Designing an antibody Fv against a RidA family protein

The target, a RidA family protein from Dikarya: MPEYTLTHDAPAPLPGIAVKAGGFLYTSGSVGMRPDGTMVSGTVQDRTRQVLANLRAVVEASGYTLGHTVKATCYLSDLERDFEAFNDVWKEVMPNPKPARTCIGVARLPAGGTDVEIELVLYKD

The starting Fv: VH: QVQLVQSGAEVKKPGASVKVSCKASGYTFTYRRIHWVRQAPGQGLEWMGYISPRDGPPKYNEKFRGKATMTSDTSASTAYMELSSLRSDDTAVYYCARAGDWFTDLAYWGQGTTVTVSS VL: DIVMTQSPSTLSASVGDRVTITCKASQDISVDLAWYQQKPGKAPKLLISDASTLQSGVPSRFSGSGSGTEFTLTISSLQPDDFATYFCQQDESTPPTFGQGTKLEIK

Modelled complex:
């Protein structure tokens, strides 16, 4: 049976929920919005750092760490332009071993058409 | 197709400087970094740094900070690397390179520029 | 800096031989390892990304394996065009660093 976890203290800007099922944790997609609801301005690197900080907070509130990540799906509104910059932050923040990853370009993202969104699947016993 | 064409061989005396160019074609120049890699005679490869034409300041390998200055001219789709205060151990082939479309590894290389420093 | 150590430094082999070149990293680099081929007077050519992913146009006799700190490049049946110097490179940590190279010579 899936276990549904919703925390009021998770600083996720859009549905800050995680769902546990069979040792797996599934996060909602996260964007580069600060806990106060403002979008991080500046570069795609700045927004990516905020996305990963938001995800760290959500997974830790659920008893996991980013190191438990087994799969990431990353969405960029301009993949060709932003892939190298996105990867710099990914390598900086995500612990080894790195998860399996999909990174794709999409036509548009929510939260006013932001440029980066990430969702994670995590596992621990 | 992606091409990187470098300036010709240079012979310099110690203390001089040299500016190597790397002209890019076949893609949007401002979207991709240009890396510089050196190879001393009979030696392996050393990554020197990159310039990101859109995103501002270069990233240097600390070994070459102060020795190399990387710049770009977006109107000419050209990256530059200037080596200052040349010494004989700066004698090497200098390559520019770009990562591939799907991986971060260097898939596209210029033909190399031989810089020889001798008295 | 992550030190990449290749072995052997020189390898003599005959056409048709199966050859293996080893690359060791001084710390865990996951699978962030590339292999390059370089012939005299030419720029390096990328053969393999992410330890095992063969680049477009590279013959299938080339393969790579490994993760963490130990990696191998294998040529299953050596051809005359394969006599060259081979380099591994990590890109897990800045600066990216190369192995010292393995020269593959005709026996």
């Amino acid at each position: 049976m899936p276990e549904y976890t919703l925390t009021h203290d998770a600083p996720a800007p859009l549905p800050g929920i995680a769902v546990k099922a069979g040792g797996f944790l599934y996060t909602s997609g996260s964007v580069g919005m600060r806990p106060d609801g403002t979008m991080v301005s500046g570069t795609v690197q700045d927004r990516t750092r905020q996305v990963l900080a938001n995800l760290r907070a959500v997974v830790e509130a659920s008893g996991y760490t980013l190191g438990h990540t087994v799969k990431a799906t990353c969405y960029l509104s301009d993949l060709e332009r932003d892939f190298e910059a996105f990867n710099d932050v990914w390598k900086e923040v995500m612990p080894n071993p790195k998860p399996a990853r999909t990174c794709i370009g999409v036509a548009r993202l929510p939260a006013g058409g932001t440029d980066v969104e990430i969702e994670l699947v995590l596992y621990k016993d | 197709q992606v091409q990187l064409v470098q300036s010709g061989a240079e012979v310099k005396k110690p203390g001089a400087s040299v500016k190597v160019s790397c002209k890019a074609s076949g893609y949007t120049f401002t979207y991709r970094r240009i890396h510089w890699v050196r190879q001393a005679p009979g030696q392996g490869l050393e990554w020197m740094g990159y310039i990101s034409p859109r995103d501002g300041p270069p990233k240097y390998n600390e070994k070459f900070r102060g020795k190399a200055t990387m710049t770009s001219d977006t109107s000419a789709s050209t990256a530059y690397m200037e080596l200052s205060s040349l010494r004989s151990d700066d004698t090497a082939v200098y390559y520019c390179a770009r990562a591939g479309d799907w991986f971060t590894d260097l898939a596209y290389w210029g033909q190399g520029t031989t810089v020889t420093v001798s008295s | 800096d992550i030190v990449m150590t290749q072995s052997p430094s020189t390898l003599s082999a005959s056409v048709g031989d199966r050859v293996t070149i080893t690359c060791k990293a001084s710390q865990d680099i996951s699978v962030d390892l590339a292999w390059y081929q370089q012939k005299p007077g030419k720029a390096p050519k990328l053969l393999i990304s992410d330890a095992s992913t063969l680049q477009s146009g590279v013959p299938s006799r080339f393969s790579g394996s490994g993760s963490g700190t130990e990696f191998t490049l294998t040529i299953s049946s050596l051809q005359p065009d394969d006599f060259a110097t081979y380099f591994c490179q990590q890109d897990e940590s800045t600066p990216p660093t190369f192995g010292q190279g393995t020269k593959l010579e005709i026996k």

The site combines a helical surface, rich in acids such as Glu80, Glu84 and Asp88 but also carrying Arg81 and Lys91, with a loop holding Asn96 and Lys98. Target residues have no prefix, while H: and L: mark the antibody's heavy and light chains, numbered sequentially along each chain. All structures and outcomes here are computational predictions, and none comes from an assay.

At the start, H:Tyr31 rests against Glu80 and Arg81, while H:Arg32, H:Arg33 and H:Arg54 form salt bridges with Glu84, Asp88 and Asp82, respectively. In the light chain, L:Asp91 pairs with Lys91, and L:Glu92 pairs with Lys98 and hydrogen-bonds to Asn96. Each design is built on the running best and compared with it.

1. H:Y31E and H:R32N in CDR-H1, with L:E92N in CDR-L3, give a large predicted loss. The model cannot place this variant reliably, so only the old contacts offer clues. The asparagines remove the charges that paired with Glu84 and Lys98, and H:Glu31 would bring an acid close to Glu80. Any of these could contribute.

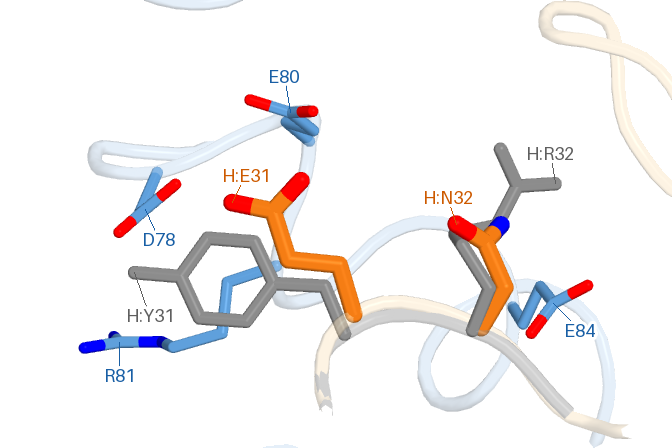
H:Y31E and H:R32N laid onto the earlier pose near Asp78, Glu80, Arg81 and Glu84, with old side chains in gray, new ones in orange and target residues in blue. Each close-up shows one of several predicted models, with close polar atoms joined by dashes; only those that persist from model to model count as bonds in the text.

2. With H:Y31F, H:R54Y, L:D91E and L:E92Q, the design ranks worse. Its position on the target is uncertain. Tyrosine and glutamine cannot reproduce the salt bridges to Asp82 and Lys98, the acid facing Lys91 grows longer, and the ring beside Glu80 loses its hydroxyl, but these effects cannot be separated.

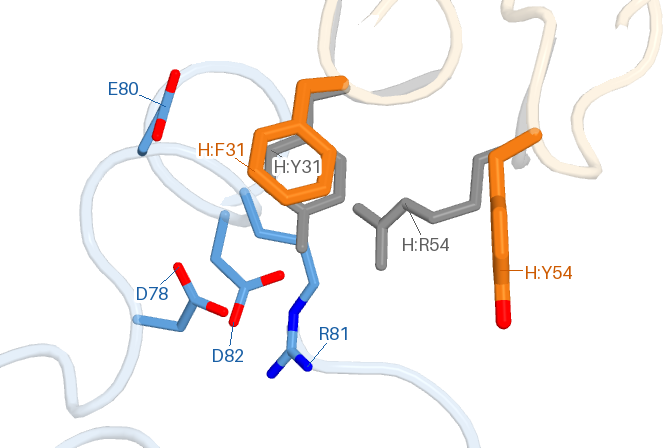
H:Y31F and H:R54Y overlaid on the earlier pose, with Asp78, Glu80, Arg81 and Asp82.

3. Combining H:Y31F, H:R32Y, H:A99F and H:T104I makes the Fv far less likely to bind, by the model. No dependable structure of the complex emerges. The charge that met Glu84 is gone, and larger hydrophobic side chains replace small CDR-H3 residues that only grazed Glu84 and Asn87, plausibly a poor match for so polar a surface.

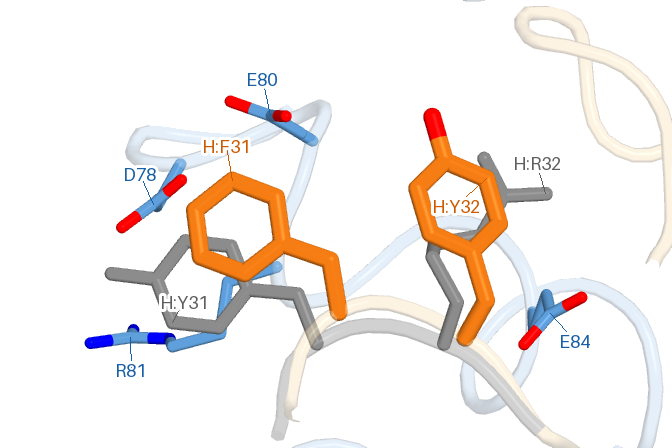
H:Y31F and H:R32Y superimposed on the earlier pose, beside Asp78, Glu80, Arg81 and Glu84.

4. The design carrying H:Y50L, L:D32S and L:D91F ranks far worse. Again the new contacts are unknown. H:Tyr50 only brushed Asp88, but both light-chain changes remove acids near Lys91, including its salt-bridge partner, which may leave that lysine's charge unbalanced. The starting Fv remains the running best.

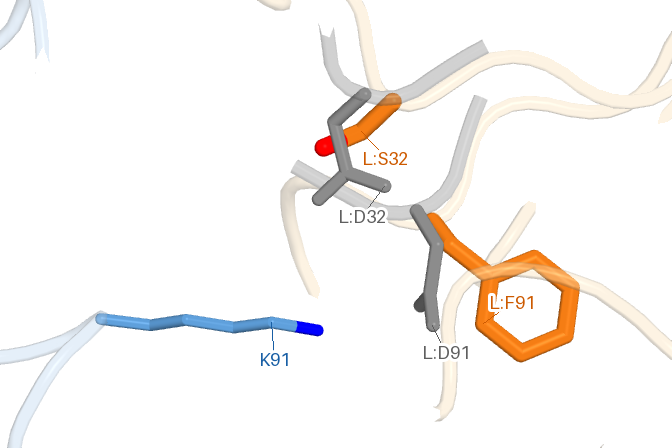
L:D91F and L:D32S with the target's Lys91.

5. H:Y31K, L:S30D and L:S93A bring a predicted gain. H:Lys31 still lies against Glu80 and Arg81, as the tyrosine did, and adds a salt bridge to Asp78. Lysine may suit this spot because its carbon chain can pack while its tip reaches an acid. L:Asp30 settles against Asn96 and Lys98, which the serine hardly reached, and L:Ala93, like its predecessor, has no lasting target contact. Elsewhere, H:Arg32 meets Glu80, and H:His35 and H:Ala99 engage Glu84, although H:Arg33 loses its backbone hydrogen bond to Glu84 and H:Arg54 its polar links to Arg81 and Asp82. All three changes carry forward and share the credit.

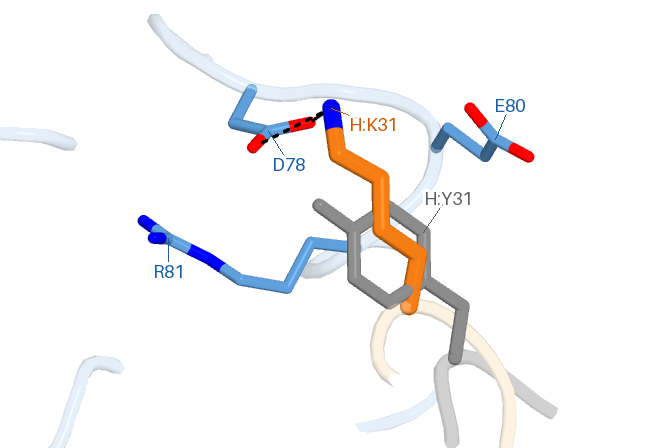
H:Y31K with Asp78, Glu80 and Arg81.

6. After H:R54H in CDR-H2 and L:P96K in CDR-L3, the design ranks better. H:Arg54, already without its Asp82 partner, held a positive charge close to Arg81. The mostly neutral histidine keeps the packing there and probably eases the repulsion. Neither L:Pro96 nor L:Lys96 holds a steady target contact, though an indirect effect is possible. L:Asp32 now presses against Lys91, while H:Arg32 gives up its salt bridge to Glu84. Both changes join the running best.

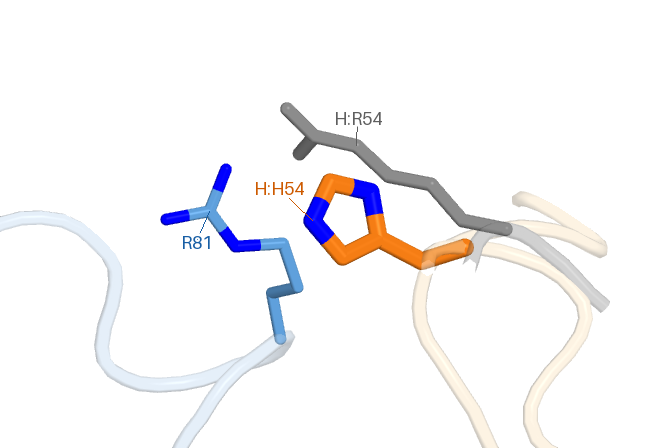
H:R54H beside the target's Arg81.

7. H:R33F, H:Y50F, L:D91T and L:E92R produce a large predicted loss. H:Phe33 still covers Glu84 and Ala85, and L:Thr91 keeps the backbone hydrogen bond to Lys91, but their salt bridges to Asp88 and Lys91 vanish. L:Arg92 hydrogen-bonds to Asn96 and the Met94 backbone, yet sets a positive charge beside Lys98. New contacts, including H:Phe50 against Asp88 and H:Lys59 pairing with Asp88 and the target's Glu92, apparently cannot make up for the disrupted charge pattern.

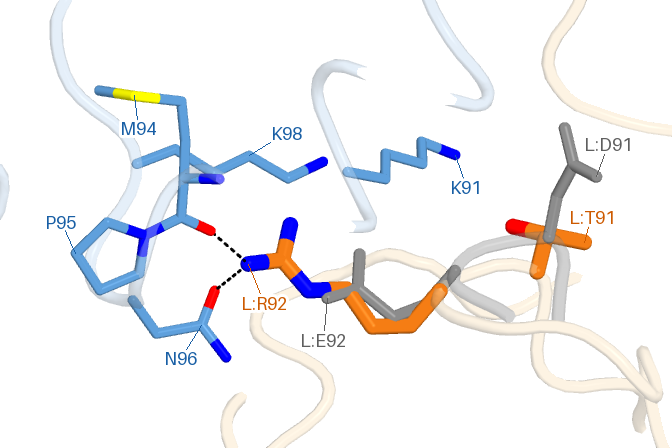
L:E92R and L:D91T with Lys91, Met94, Pro95, Asn96 and Lys98.

8. With H:R33H and H:A99R, the Fv is less likely to bind, by the model. Histidine preserves the packing against Glu84 and Ala85 but drops the salt bridge to Asp88, while H:Arg99 forms one with Glu84. H:Tyr50 gains a hydrogen bond to Asp88, and H:Thr104 comes away from Glu84 and Asn87. Salt bridges do not seem interchangeable here, perhaps because a long side chain in place of H:Ala99 disturbs its neighbours.

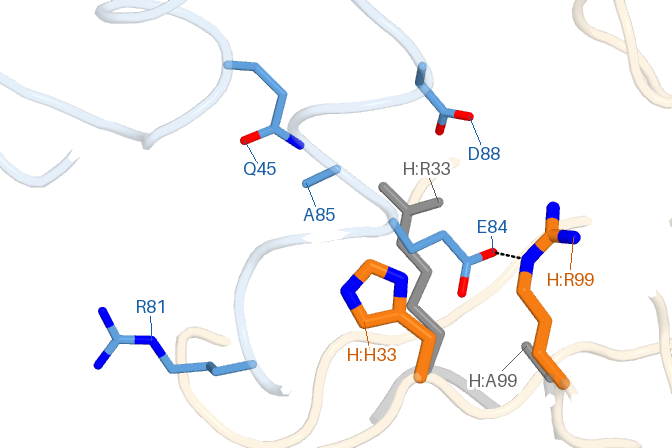
H:R33H and H:A99R with Gln45, Arg81, Glu84, Ala85 and Asp88.

9. H:P57A in CDR-H2, together with H:D101S, H:W102G and H:F103I in CDR-H3, ranks better. The contacts do not explain why. H:Gly102 only skims Phe83, as the tryptophan did, H:Ile103 now skims it too, and the other two positions have no stable contact before or after. Altered loop shape, or one less acid near an acidic surface, might help. All four changes are kept.

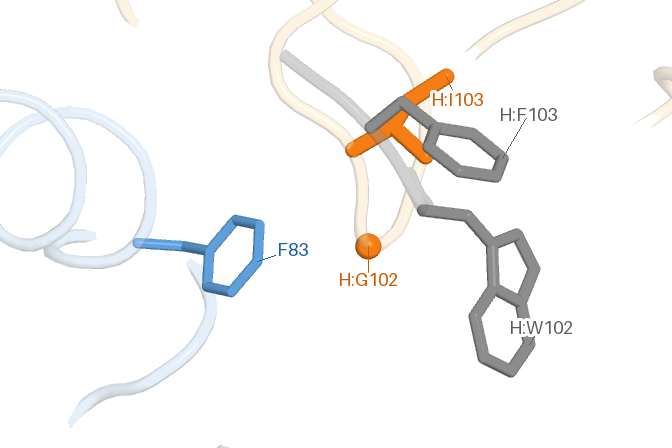
H:W102G and H:F103I near the target's Phe83.

10. The changes H:R32T, L:D28T, L:D30S and L:E92R leave the design ranking far worse. H:Arg32, which pairs with Glu80 in the running best, gives way to a threonine that scarcely reaches Glu84. L:Thr28 draws back from Asn96, and L:Ser30 hydrogen-bonds to Asn96 but lets go of Lys98. L:Arg92 again confronts Lys98 with a like charge. Although L:Asp32 picks up a salt bridge to that lysine, the result suggests that this loop prefers a more acidic partner.

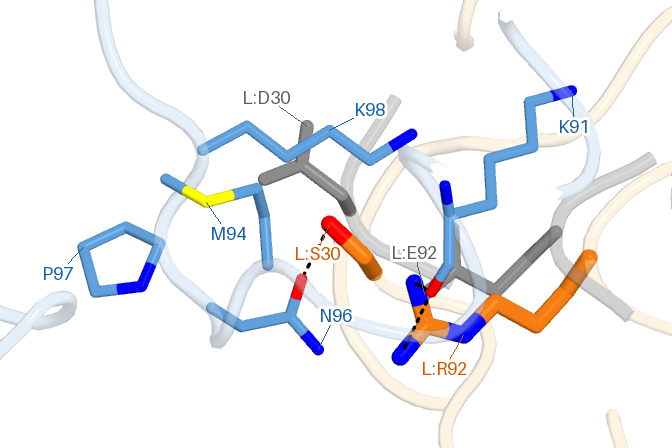
L:E92R and L:D30S with Lys91, Met94, Asn96, Pro97 and Lys98.

11. H:R33K and H:G102A result in a large predicted loss. Lysine keeps the charge and the contact with Glu84, but loses both Ala85 and the salt bridge to Asp88, so arginine's reach and broad guanidinium group may matter. H:Ala102 touches Phe83 as lightly as glycine did, yet it could restrict the loop's backbone and cannot be cleared of blame. H:Thr104 also loses its hydrogen bond to Lys91, and H:Lys31 its packing against Arg81.

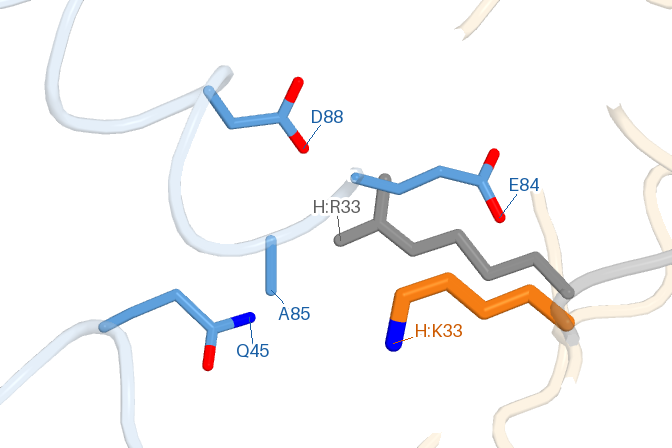
H:R33K with Gln45, Glu84, Ala85 and Asp88.

12. Given H:R33H, H:A99K, H:T104Q and L:I29Q, the model finds the Fv far less likely to bind. Glu84 gains a hydrogen bond from H:His33 and salt bridges from H:Lys99 and L:Lys96, but Asp88 loses its arginine. H:Gln104 keeps none of the threonine's contacts with Phe83, Glu84, Asn87 and Lys91, and CDR-L1, home to L:Gln29, loosens from Asn96 and Lys98. Extra bonds to Glu84 appear not to repay losses across the site.

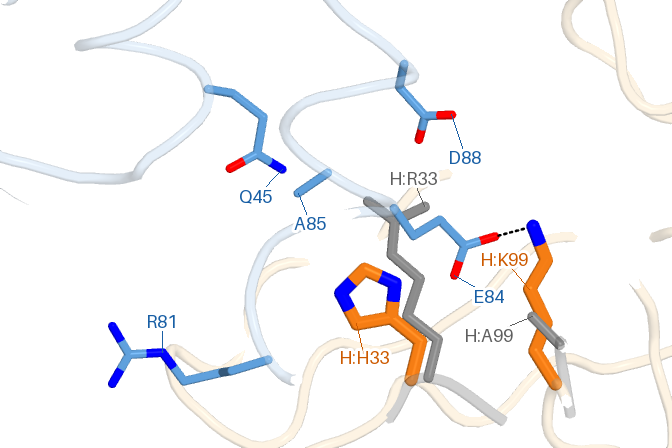
H:R33H and H:A99K with Gln45, Arg81, Glu84, Ala85 and Asp88.

13. Pairing H:I103F with L:D91N gives a design that ranks worse. The restored phenylalanine lies against Glu80 and Phe83, making more contact than isoleucine, while H:Lys31, H:Ala99 and H:Thr104 each lose some packing. L:Asn91 retains the backbone hydrogen bond to Lys91 but cannot form the salt bridge. The missing charge is a plausible cause, though the ring may also unsettle CDR-H3.

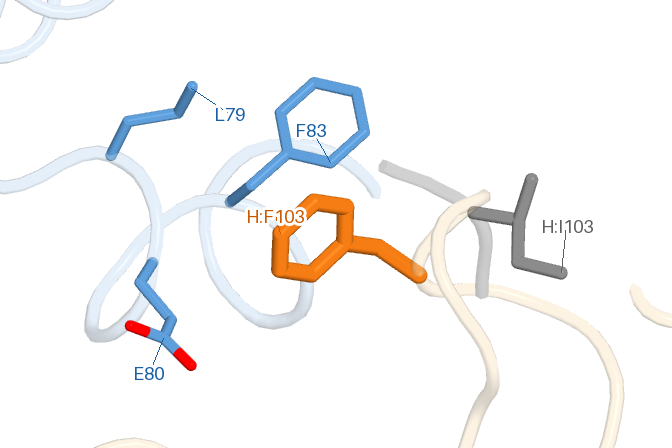
H:I103F with Leu79, Glu80 and Phe83.

14. For H:G102S, H:I103L and L:D91M, the predicted loss is large. H:Leu103 nestles against Phe83 and Glu84, whereas H:Ser102 has no persistent contact, and CDR-H1 loses packing on Asp78, Glu80 and Ala85. L:Met91 keeps only the backbone hydrogen bond to Lys91. That bond needs no particular side chain, which suggests that aspartate's value lies in its charge.

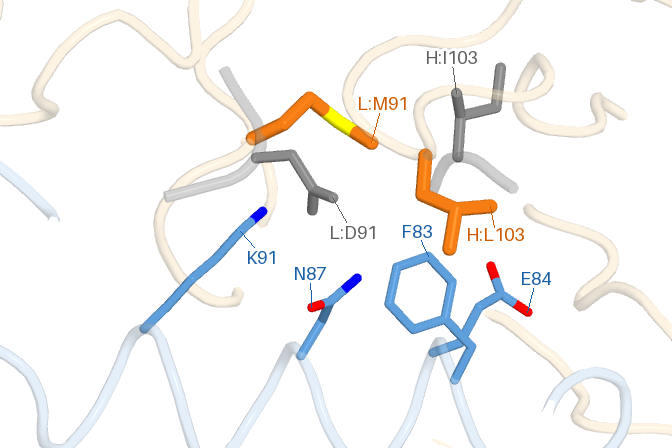
H:I103L and L:D91M with Phe83, Glu84, Asn87 and Lys91.

15. H:H54I and L:D30Y make binding less likely, by the model. Isoleucine loses the histidine's contact with Arg81, and H:Lys31 no longer packs against Asp78. L:Tyr30 spreads over Asn96, Pro97 and Lys98, but gives up the negative charge and the hydrogen bond to the Lys98 backbone. Wider coverage of the loop seems insufficient to offset these losses.

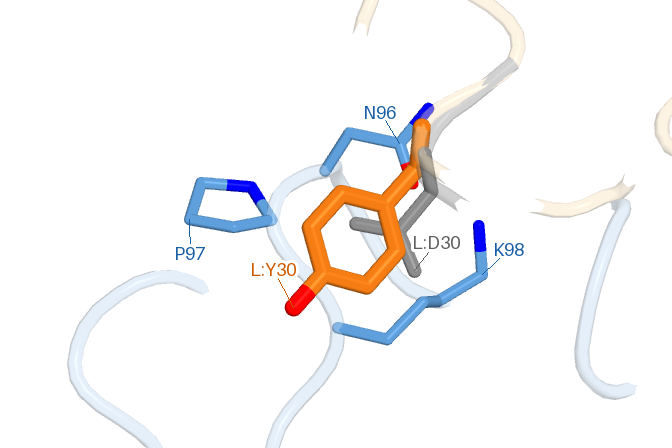
L:D30Y with Asn96, Pro97 and Lys98.

16. With H:K31V, H:Y50N and H:I103E, the design ranks far worse. The short valine reaches only Arg81, losing Glu80 and the salt bridge to Asp78. H:Asn50 loses the tyrosine's faint contact with Asp88, and H:Glu103 brings an acid to the edge of Phe83 and Glu84, where it may be repelled. H:Lys59 gains a salt bridge to Asp88, but H:Thr104 and L:Asp30 lose their hydrogen bonds to the target.

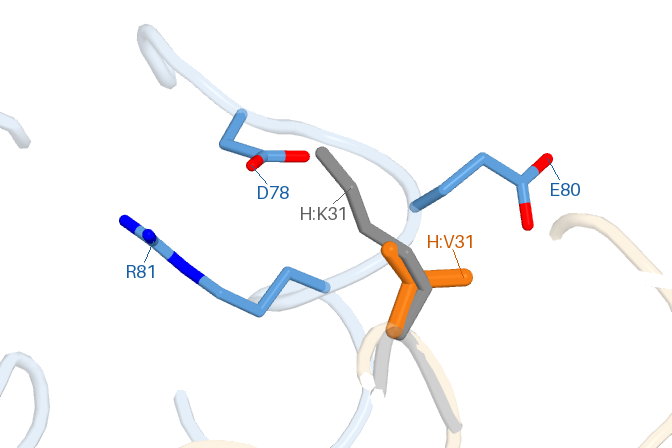
H:K31V with Asp78, Glu80 and Arg81.

The overall best is design 9, which ranks far better than the start and has a confidently predicted interface. It carries H:Y31K, H:R54H, H:P57A, H:D101S, H:W102G, H:F103I, L:S30D, L:S93A and L:P96K.

Its sequence: VH: QVQLVQSGAEVKKPGASVKVSCKASGYTFTKRRIHWVRQAPGQGLEWMGYISPHDGAPKYNEKFRGKATMTSDTSASTAYMELSSLRSDDTAVYYCARAGSGITDLAYWGQGTTVTVSS VL: DIVMTQSPSTLSASVGDRVTITCKASQDIDVDLAWYQQKPGKAPKLLISDASTLQSGVPSRFSGSGSGTEFTLTISSLQPDDFATYFCQQDEATPKTFGQGTKLEIK

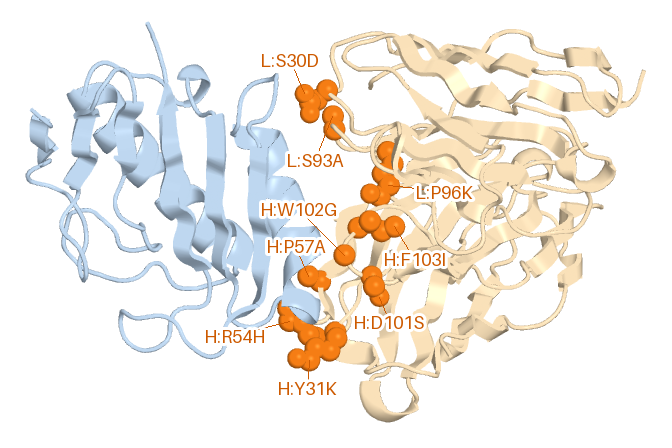
The whole final complex, with the target in pale blue, the Fv in pale orange and the side chains that differ from the start as orange spheres.

The predictions favor a binder that matches the site's charges, although every design changes several residues, so each preference is an inference. Facing the acidic patch, they favor long, positive side chains in CDR-H1: H:Lys31 for Asp78, H:Arg32 for Glu80 and H:Arg33 for Asp88. At that last position, even lysine fails to keep the salt bridge. Facing Lys91, Asn96 and Lys98, they favor light-chain acids, with L:Asp32 and L:Asp91 around Lys91, and L:Asp28, L:Asp30 and L:Glu92 along the loop.

Around these charges, the favored side chains are modest in size and mostly neutral: H:His54 against Arg81, H:His35 and H:Ala99 at Glu84, and H:Thr104 along the helical surface. The predictions argue against arginine beside Lys98, acids near Glu80 or Glu84, removing the charge of L:Asp91, and enlarging H:Ala99 or H:Thr104. Added packing alone is a poor guide, since designs that gain it while giving up the salt bridge of H:Arg33 or L:Asp91 consistently rank worse.